User: The target is a COX assembly mitochondrial protein from an indigoferoid/millettioid legume, possibly just one domain. The binder is an antibody Fv, numbered sequentially along each chain.

Target: MRREDTCERVEKALRECHQRVPPGPSRNSACRHLNQALAMCLVSLACPEESEAVRTLCSTAGTALKRHQCQQAQLSLSRCLSSHQTIP

Starting binder: VH: QVQLVQSGAEVKKPGSSVKVSCKASGGFLASYAFSWVRQAPGQGLEWMGGIIPIFGMTNYAQKFQGRVTITADESSAYMELSSLRSEDTAVYYCATYSLFRPRRALEYWGQGTLVTVSS VL: DIQMTQSPSTLSASVGDRVTITCRASQNINNYLAWYQQKPGKAPNLLIYKASSLYTGVPSRFSGSGSGTEFTLTISSLQPDDLATYYCQQSYSGGTFGQGTKVEVK

This is the structural model for those sequences.
Amino acid sequence: MRREDTCERVEKALRECHQRVPPGPSRNSACRHLNQALAMCLVSLACPEESEAVRTLCSTAGTALKRHQCQQAQLSLSRCLSSHQTIP
Amino acid sequence: QVQLVQSGAEVKKPGSSVKVSCKASGGFLASYAFSWVRQAPGQGLEWMGGIIPIFGMTNYAQKFQGRVTITADESSAYMELSSLRSEDTAVYYCATYSLFRPRRALEYWGQGTLVTVSS
Amino acid sequence: DIQMTQSPSTLSASVGDRVTITCRASQNINNYLAWYQQKPGKAPNLLIYKASSLYTGVPSRFSGSGSGTEFTLTISSLQPDDLATYYCQQSYSGGTFGQGTKVEVK
């Protein structure tokens, strides 16, 4: 999943979805998949190394070692996202 | 590239609350991170907290924890400060950056909102 | 919260001088440090992000350096338009500002 161009296309689609559906719970439901897609895309931009580690280490069913490595990658990603949450 | 327009000046009594709004140009906030920063007369900049709406994440400076609430809807970010005191008299700024190019720095600033707290 | 300490608080310099402002963090913030310029009655403007990256449209006489806990903003040749207050801000955890440095022209 790369990069600014892909995320911009998803943002445009989400903006168009918001223009078609009035504000409220029905918009949240109708546009939810685009909101989730944009959020996942922006995670890759904000925390690229951590996102890549999760992608590679969590991509397959695995041994106890693989699950541990995946869990460590997920914690590292969570810490990175928290630092962006604390960014002004 | 983005313009932030804040709500107008307010005069408040001690003990009350104030809610300042910040509207992004084009009315779409999904790809931005927002901060609220205040500046008392003759004083420096003070970070109050921020929100990343698409991640559903907020964070507050320890000094304001418990008195500040930062929220957003699809077009605007909001900061509410409760239990106002005279030392809360300040200009309140919203500021933002795009998550597409996350410089981790406040690129775009609103014009500021003066909040005066006096009896 | 991470504390940011700027020095000096006030600085007087002549046009053409090299001006240096320092900022010290209470803990390691990697390179997550920004510099802002603020003129009276205006919102701040971003100058430098990630310690050393020059923001679009900022004159090249401004530069930033440092990492970890010590950071420096340098104006290589002070201009009259550079009369302002300068702030550092960490973006490692939260968004704490330094107390500011007012630059006055002699």

Where is the site?

Reply: It spans several helices and the C-terminal tail, which ends at P88. All structures and binding effects here are computed, not measured in a laboratory.

User: Round 1 is heavy Y97→N in CDR-H3. The starting design has no reliable pose, so Y97 has no known contacts. What happens?

Reply: The replacement ranks higher and becomes the parent, the design that edits build on. N97 grazes target I87 and P88. A smaller side chain may leave room for the tail.

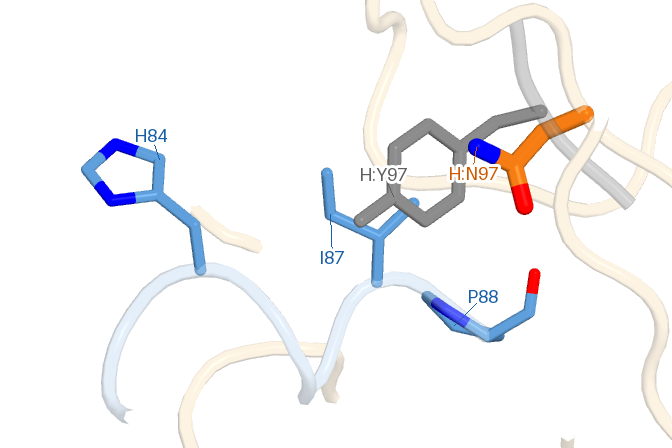
Heavy Y97→N near target H84, I87 and P88, with the old side chain gray, the new one orange and target residues blue. Dashes in these pictures mark polar contacts in a single prediction; the text follows the consensus of the predictions, so the two can differ.

User: Round 2 pairs heavy S31→F and S35→A. S31 rests against target E11, and S35 hydrogen-bonds to the target's P88 backbone.

Reply: The pair scores far below the parent, and no reliable pose remains. A ring may crowd E11, and alanine lacks serine's hydrogen-bonding hydroxyl, but either could be responsible.

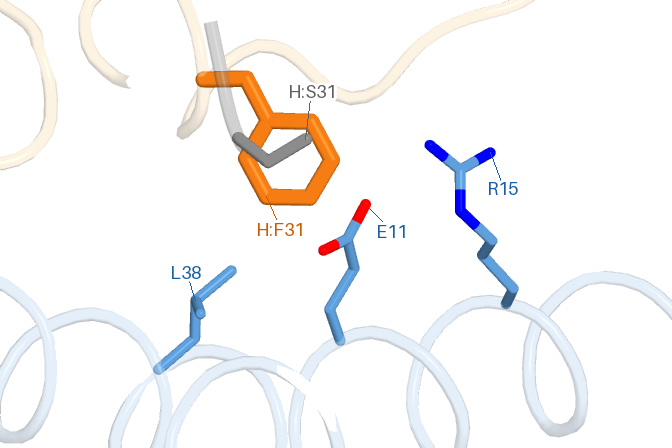
Heavy S31→F with target E11, R15 and L38.

User: Round 3 is heavy F100→L. This CDR-H3 ring lies against target C7, E8, E11, L38 and L42.

Reply: Computed binding goes up, and L100 joins the parent. It keeps all those contacts except L38. Leucine may fit between the helices more comfortably while staying hydrophobic.

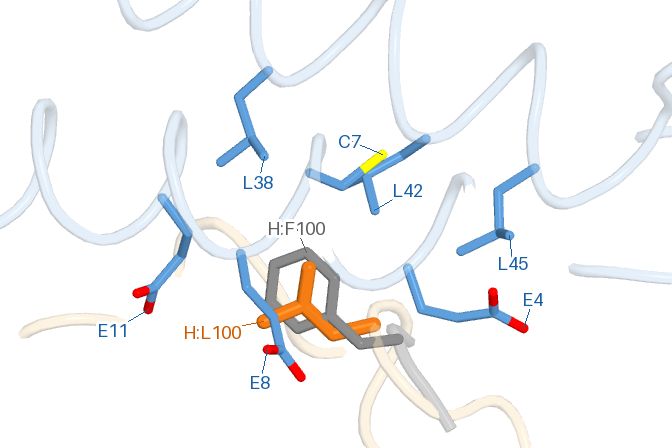
Heavy F100→L with target C7, E8, E11, L38 and L42.

User: What about light Y49→N in round 4? This framework tyrosine has no consistent target contact.

Reply: The ranking is essentially unchanged, so the parent stays. N49 makes no lasting contact either.

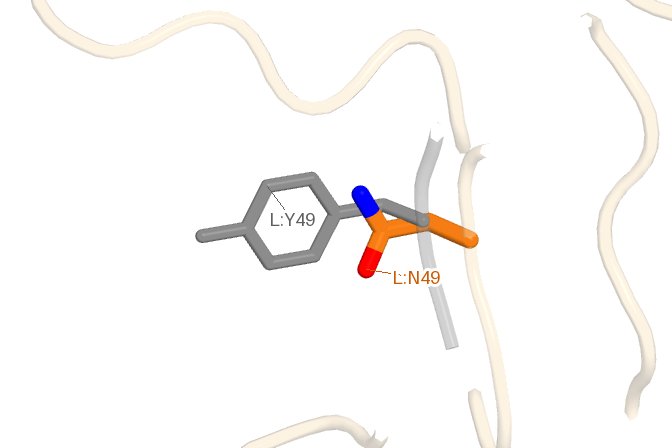
Light Y49→N, with no target residue near enough to draw.

User: Round 5 combines heavy I54→Y and R104→L. I54 sits against target L38, A39 and L42, while R104 hydrogen-bonds to target H84 and leans on P88.

Reply: The calculation strongly disfavors the pair and finds no dependable pose. Tyrosine may be too bulky for that patch, and leucine cannot supply arginine's hydrogen bond. Their effects cannot be separated.

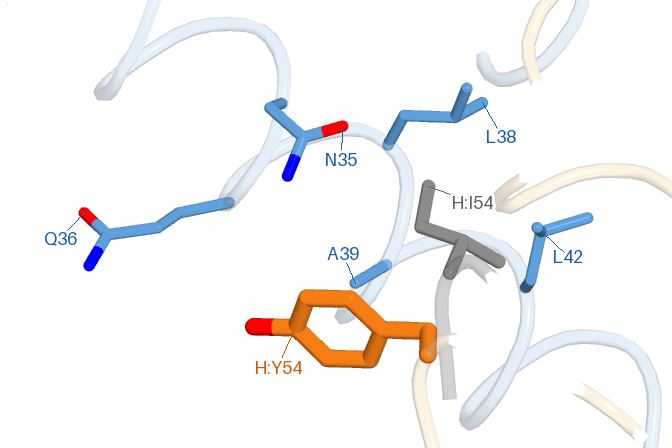
Heavy I54→Y with target L38, A39 and L42.

User: Round 6 is light G94→S in CDR-L3, where glycine brushes target I87.

Reply: It scores level with the parent and is not kept. Serine brushes target T86 instead, trading one marginal contact for another.

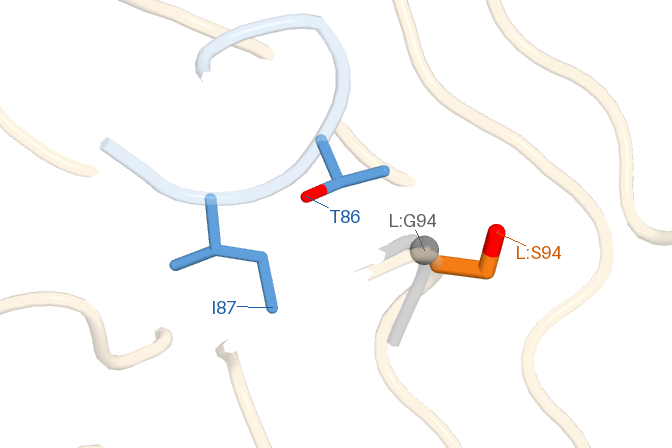
Light G94→S with target T86 and I87.

User: And heavy A105→G in round 7? The alanine just reaches target P88.

Reply: Computed binding hardly moves, so A105 stays. Glycine still grazes P88, suggesting the methyl group matters little. The heavy T58 backbone gains a hydrogen bond to target Q85, without evident benefit.

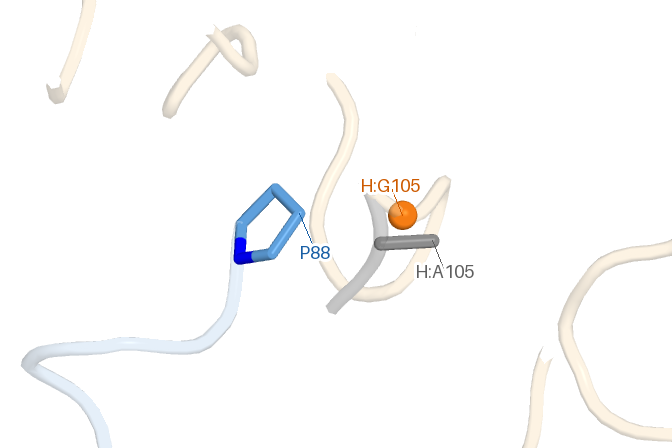
Heavy A105→G with target P88.

User: Round 8 is light Y92→T. The tyrosine lightly touches target S83.

Reply: The two rank about equally, and the parent stands. Threonine keeps that faint contact, so the ring seems dispensable in this pose. Heavy N97 gains a hydrogen bond to the target's P88 backbone, and heavy R101 no longer sits near the like-charged target R2.

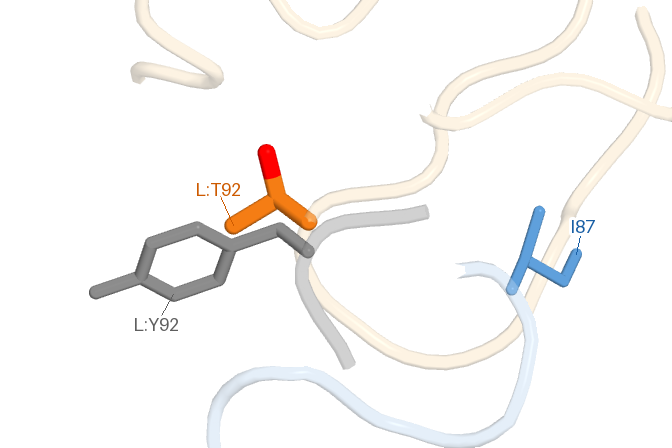
Light Y92→T with target I87.

User: Round 9 brings heavy M57→H and R101→W. M57 lies on target L81 and S82. R101 forms a salt bridge with target E8, though it is close to R2.

Reply: Together they are predicted to weaken binding greatly. H57 contacts Q85 instead, with a backbone hydrogen bond, and W101 rests on E8. Light G94 gains a backbone hydrogen bond to target T86. Losing the L81 packing, the salt bridge or both may outweigh these gains.

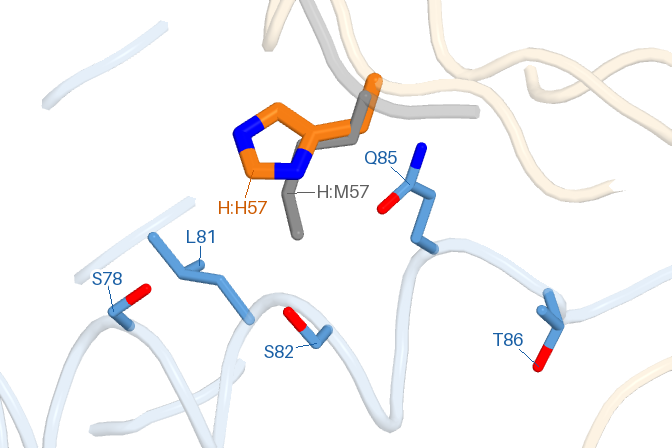
Heavy M57→H with target L81, S82 and Q85.

User: Round 10 is heavy I54→V alone, in CDR-H2, where isoleucine covers target L38, A39 and L42.

Reply: It ranks lower. Valine keeps A39 and L42 but loses L38. Heavy L100 also loses target E8, while light S91 gains P88. Isoleucine's extra carbon probably helps fill this hydrophobic patch.

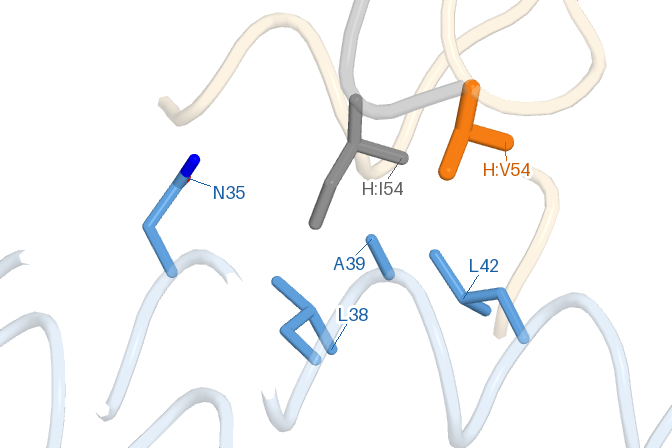
Heavy I54→V with target L38, A39 and L42.

User: Round 11 pairs heavy A30→G and I52→Y. A30 skims target L14, L38 and L42, and I52 presses on target Q85 and T86.

Reply: Computed binding falls sharply. G30 skims only L38, and Y52 lies on I87 instead. The ring may displace the tail, or glycine may loosen CDR-H1, but neither is tested alone.

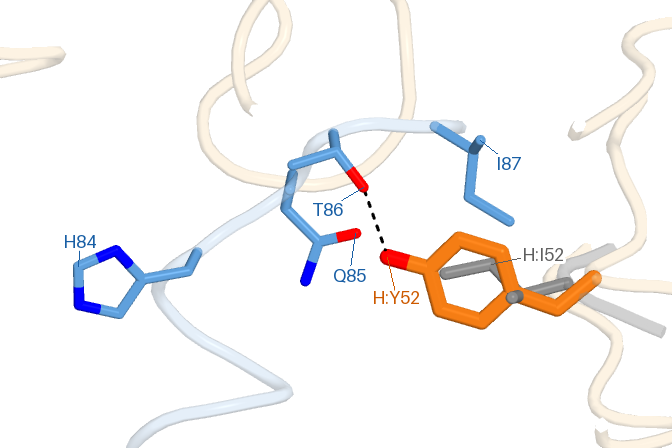
Heavy I52→Y with target Q85, T86 and I87.

User: Round 12 combines heavy E107→L with light Y49→N. Neither old residue has a consistent target contact.

Reply: The pair scores far above the parent, and both replacements are carried forward. The pose shifts: L107 packs against target P88, and N49 against I87. Heavy S35 now contacts P88 and hydrogen-bonds to the T86 backbone, heavy S31 reaches L42, and heavy R101 is clear of R2.

Exchanging a charge for leucine plausibly gives the terminal proline a hydrophobic seat. Y49→N alone was neutral, but E107→L is never tested alone, so both may be needed.

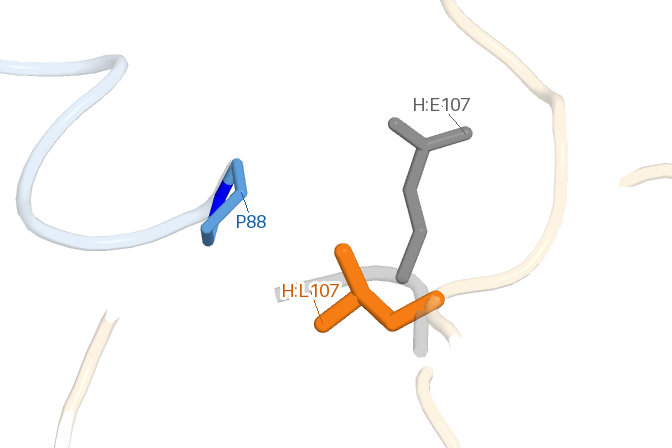
Heavy E107→L with target P88, the old binder laid onto the new pose.

User: Round 13 is heavy I52→L. In this parent, I52 contacts target H84 and Q85.

Reply: It ranks far lower. Leucine keeps only Q85, and the pose moves. Heavy G50 and M57 lose their backbone hydrogen bonds to Q85, and heavy S35 loses P88. Heavy R104 gains a backbone hydrogen bond with P88 and heavy L106 meets I87, apparently without compensating. Isoleucine's branching near the backbone may be what positions the tail.

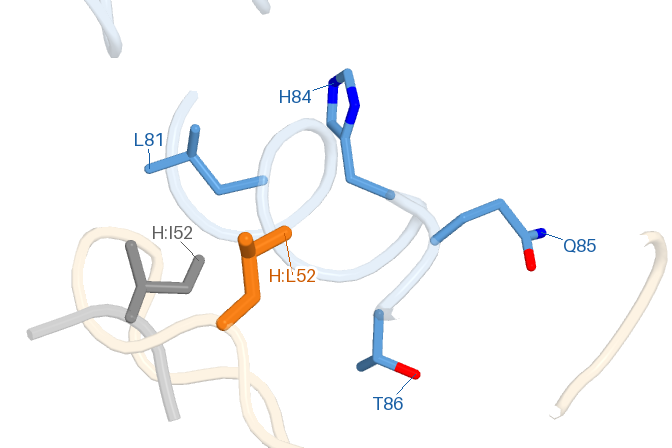
Heavy I52→L with target H84, Q85 and T86.

User: Round 14 is light Y55→E in CDR-L2. The tyrosine only grazes target I87.

Reply: The replacement is heavily disfavored by the calculation. E55 has no lasting contact, and the pose shifts. Heavy S35 loses its hold on target T86 and P88, and heavy S31 loses L42, while heavy N59, L99 and R104 make new contacts near the C terminus. The faint original contact hardly explains this, but a charge may be unwelcome beside the hydrophobic end of the tail.

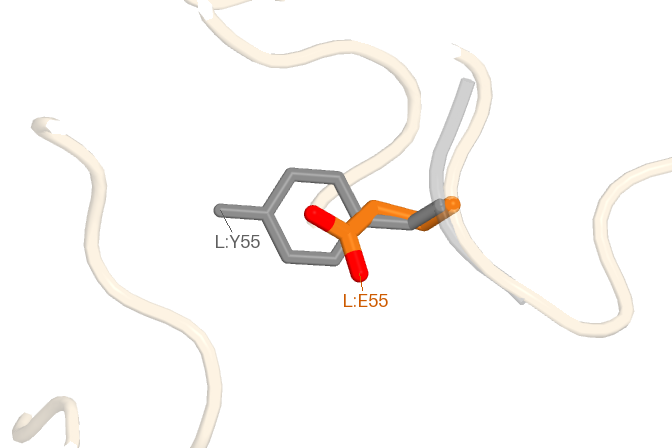
Light Y55→E, the old binder laid onto the new pose, with no target residue near enough to draw.

User: Round 15 is light S93→N in CDR-L3, where serine makes no regular target contact.

Reply: It scores below the parent. N93 brushes target R79 and heavy A105 gains P88, but heavy A33 and S35 lose P88, and heavy M57 loses its packing on Q85. The tail may be less well seated, though the local contact does not explain why.

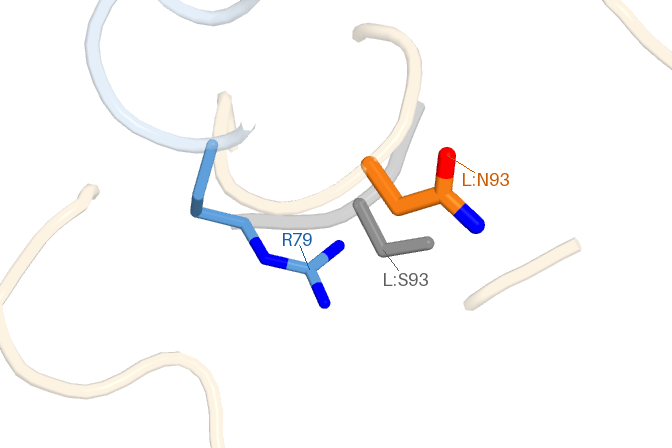
Light S93→N with target R79.

User: Which design is best overall?

Reply: The round 12 design, with heavy Y97→N, F100→L and E107→L plus light Y49→N. It ranks far above the start and has a confidently predicted interface.

Its sequence: VH: QVQLVQSGAEVKKPGSSVKVSCKASGGFLASYAFSWVRQAPGQGLEWMGGIIPIFGMTNYAQKFQGRVTITADESSAYMELSSLRSEDTAVYYCATNSLLRPRRALLYWGQGTLVTVSS VL: DIQMTQSPSTLSASVGDRVTITCRASQNINNYLAWYQQKPGKAPNLLINKASSLYTGVPSRFSGSGSGTEFTLTISSLQPDDLATYYCQQSYSGGTFGQGTKVEVK

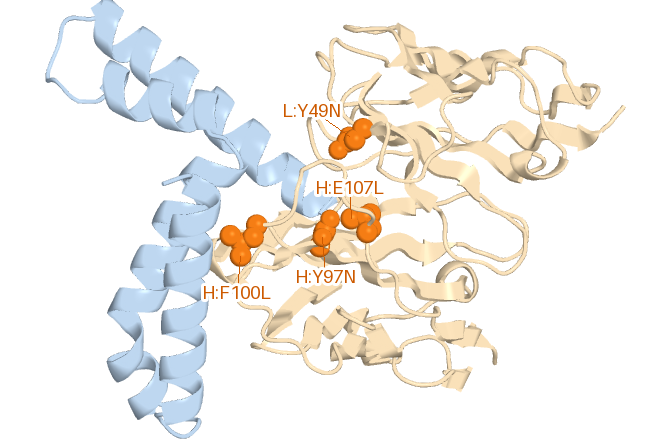
The whole final complex, with the target pale blue, the binder pale orange and side chains that differ from the start as orange spheres.

User: What does this target want from a binder?

Reply: The predictions favor hydrophobic cover for its helices. Heavy I54 and F55 cover the patch around target A39 and L42, heavy L100 spans C7 to L42, and heavy F28 lies along E11 to H18. At the polar edge, heavy S31 hydrogen-bonds to target E11, and heavy E74 pairs with R27.

They also favor enclosing the tail between both chains. Heavy A33, S35, N97 and L107 surround target P88, light N49 and S91 meet I87, and heavy I52 supports H84 and Q85. Heavy S35 and light G94 hydrogen-bond to T86, as the heavy G50 and M57 backbones do to Q85.

The calculations argue against leucine at heavy 52, valine at heavy 54, glutamate at light 55 and asparagine at light 93. Added aromatic rings also fare poorly, though only in paired replacements. They favor compact side chains that fit closely and leave the tail's hydrogen bonds intact.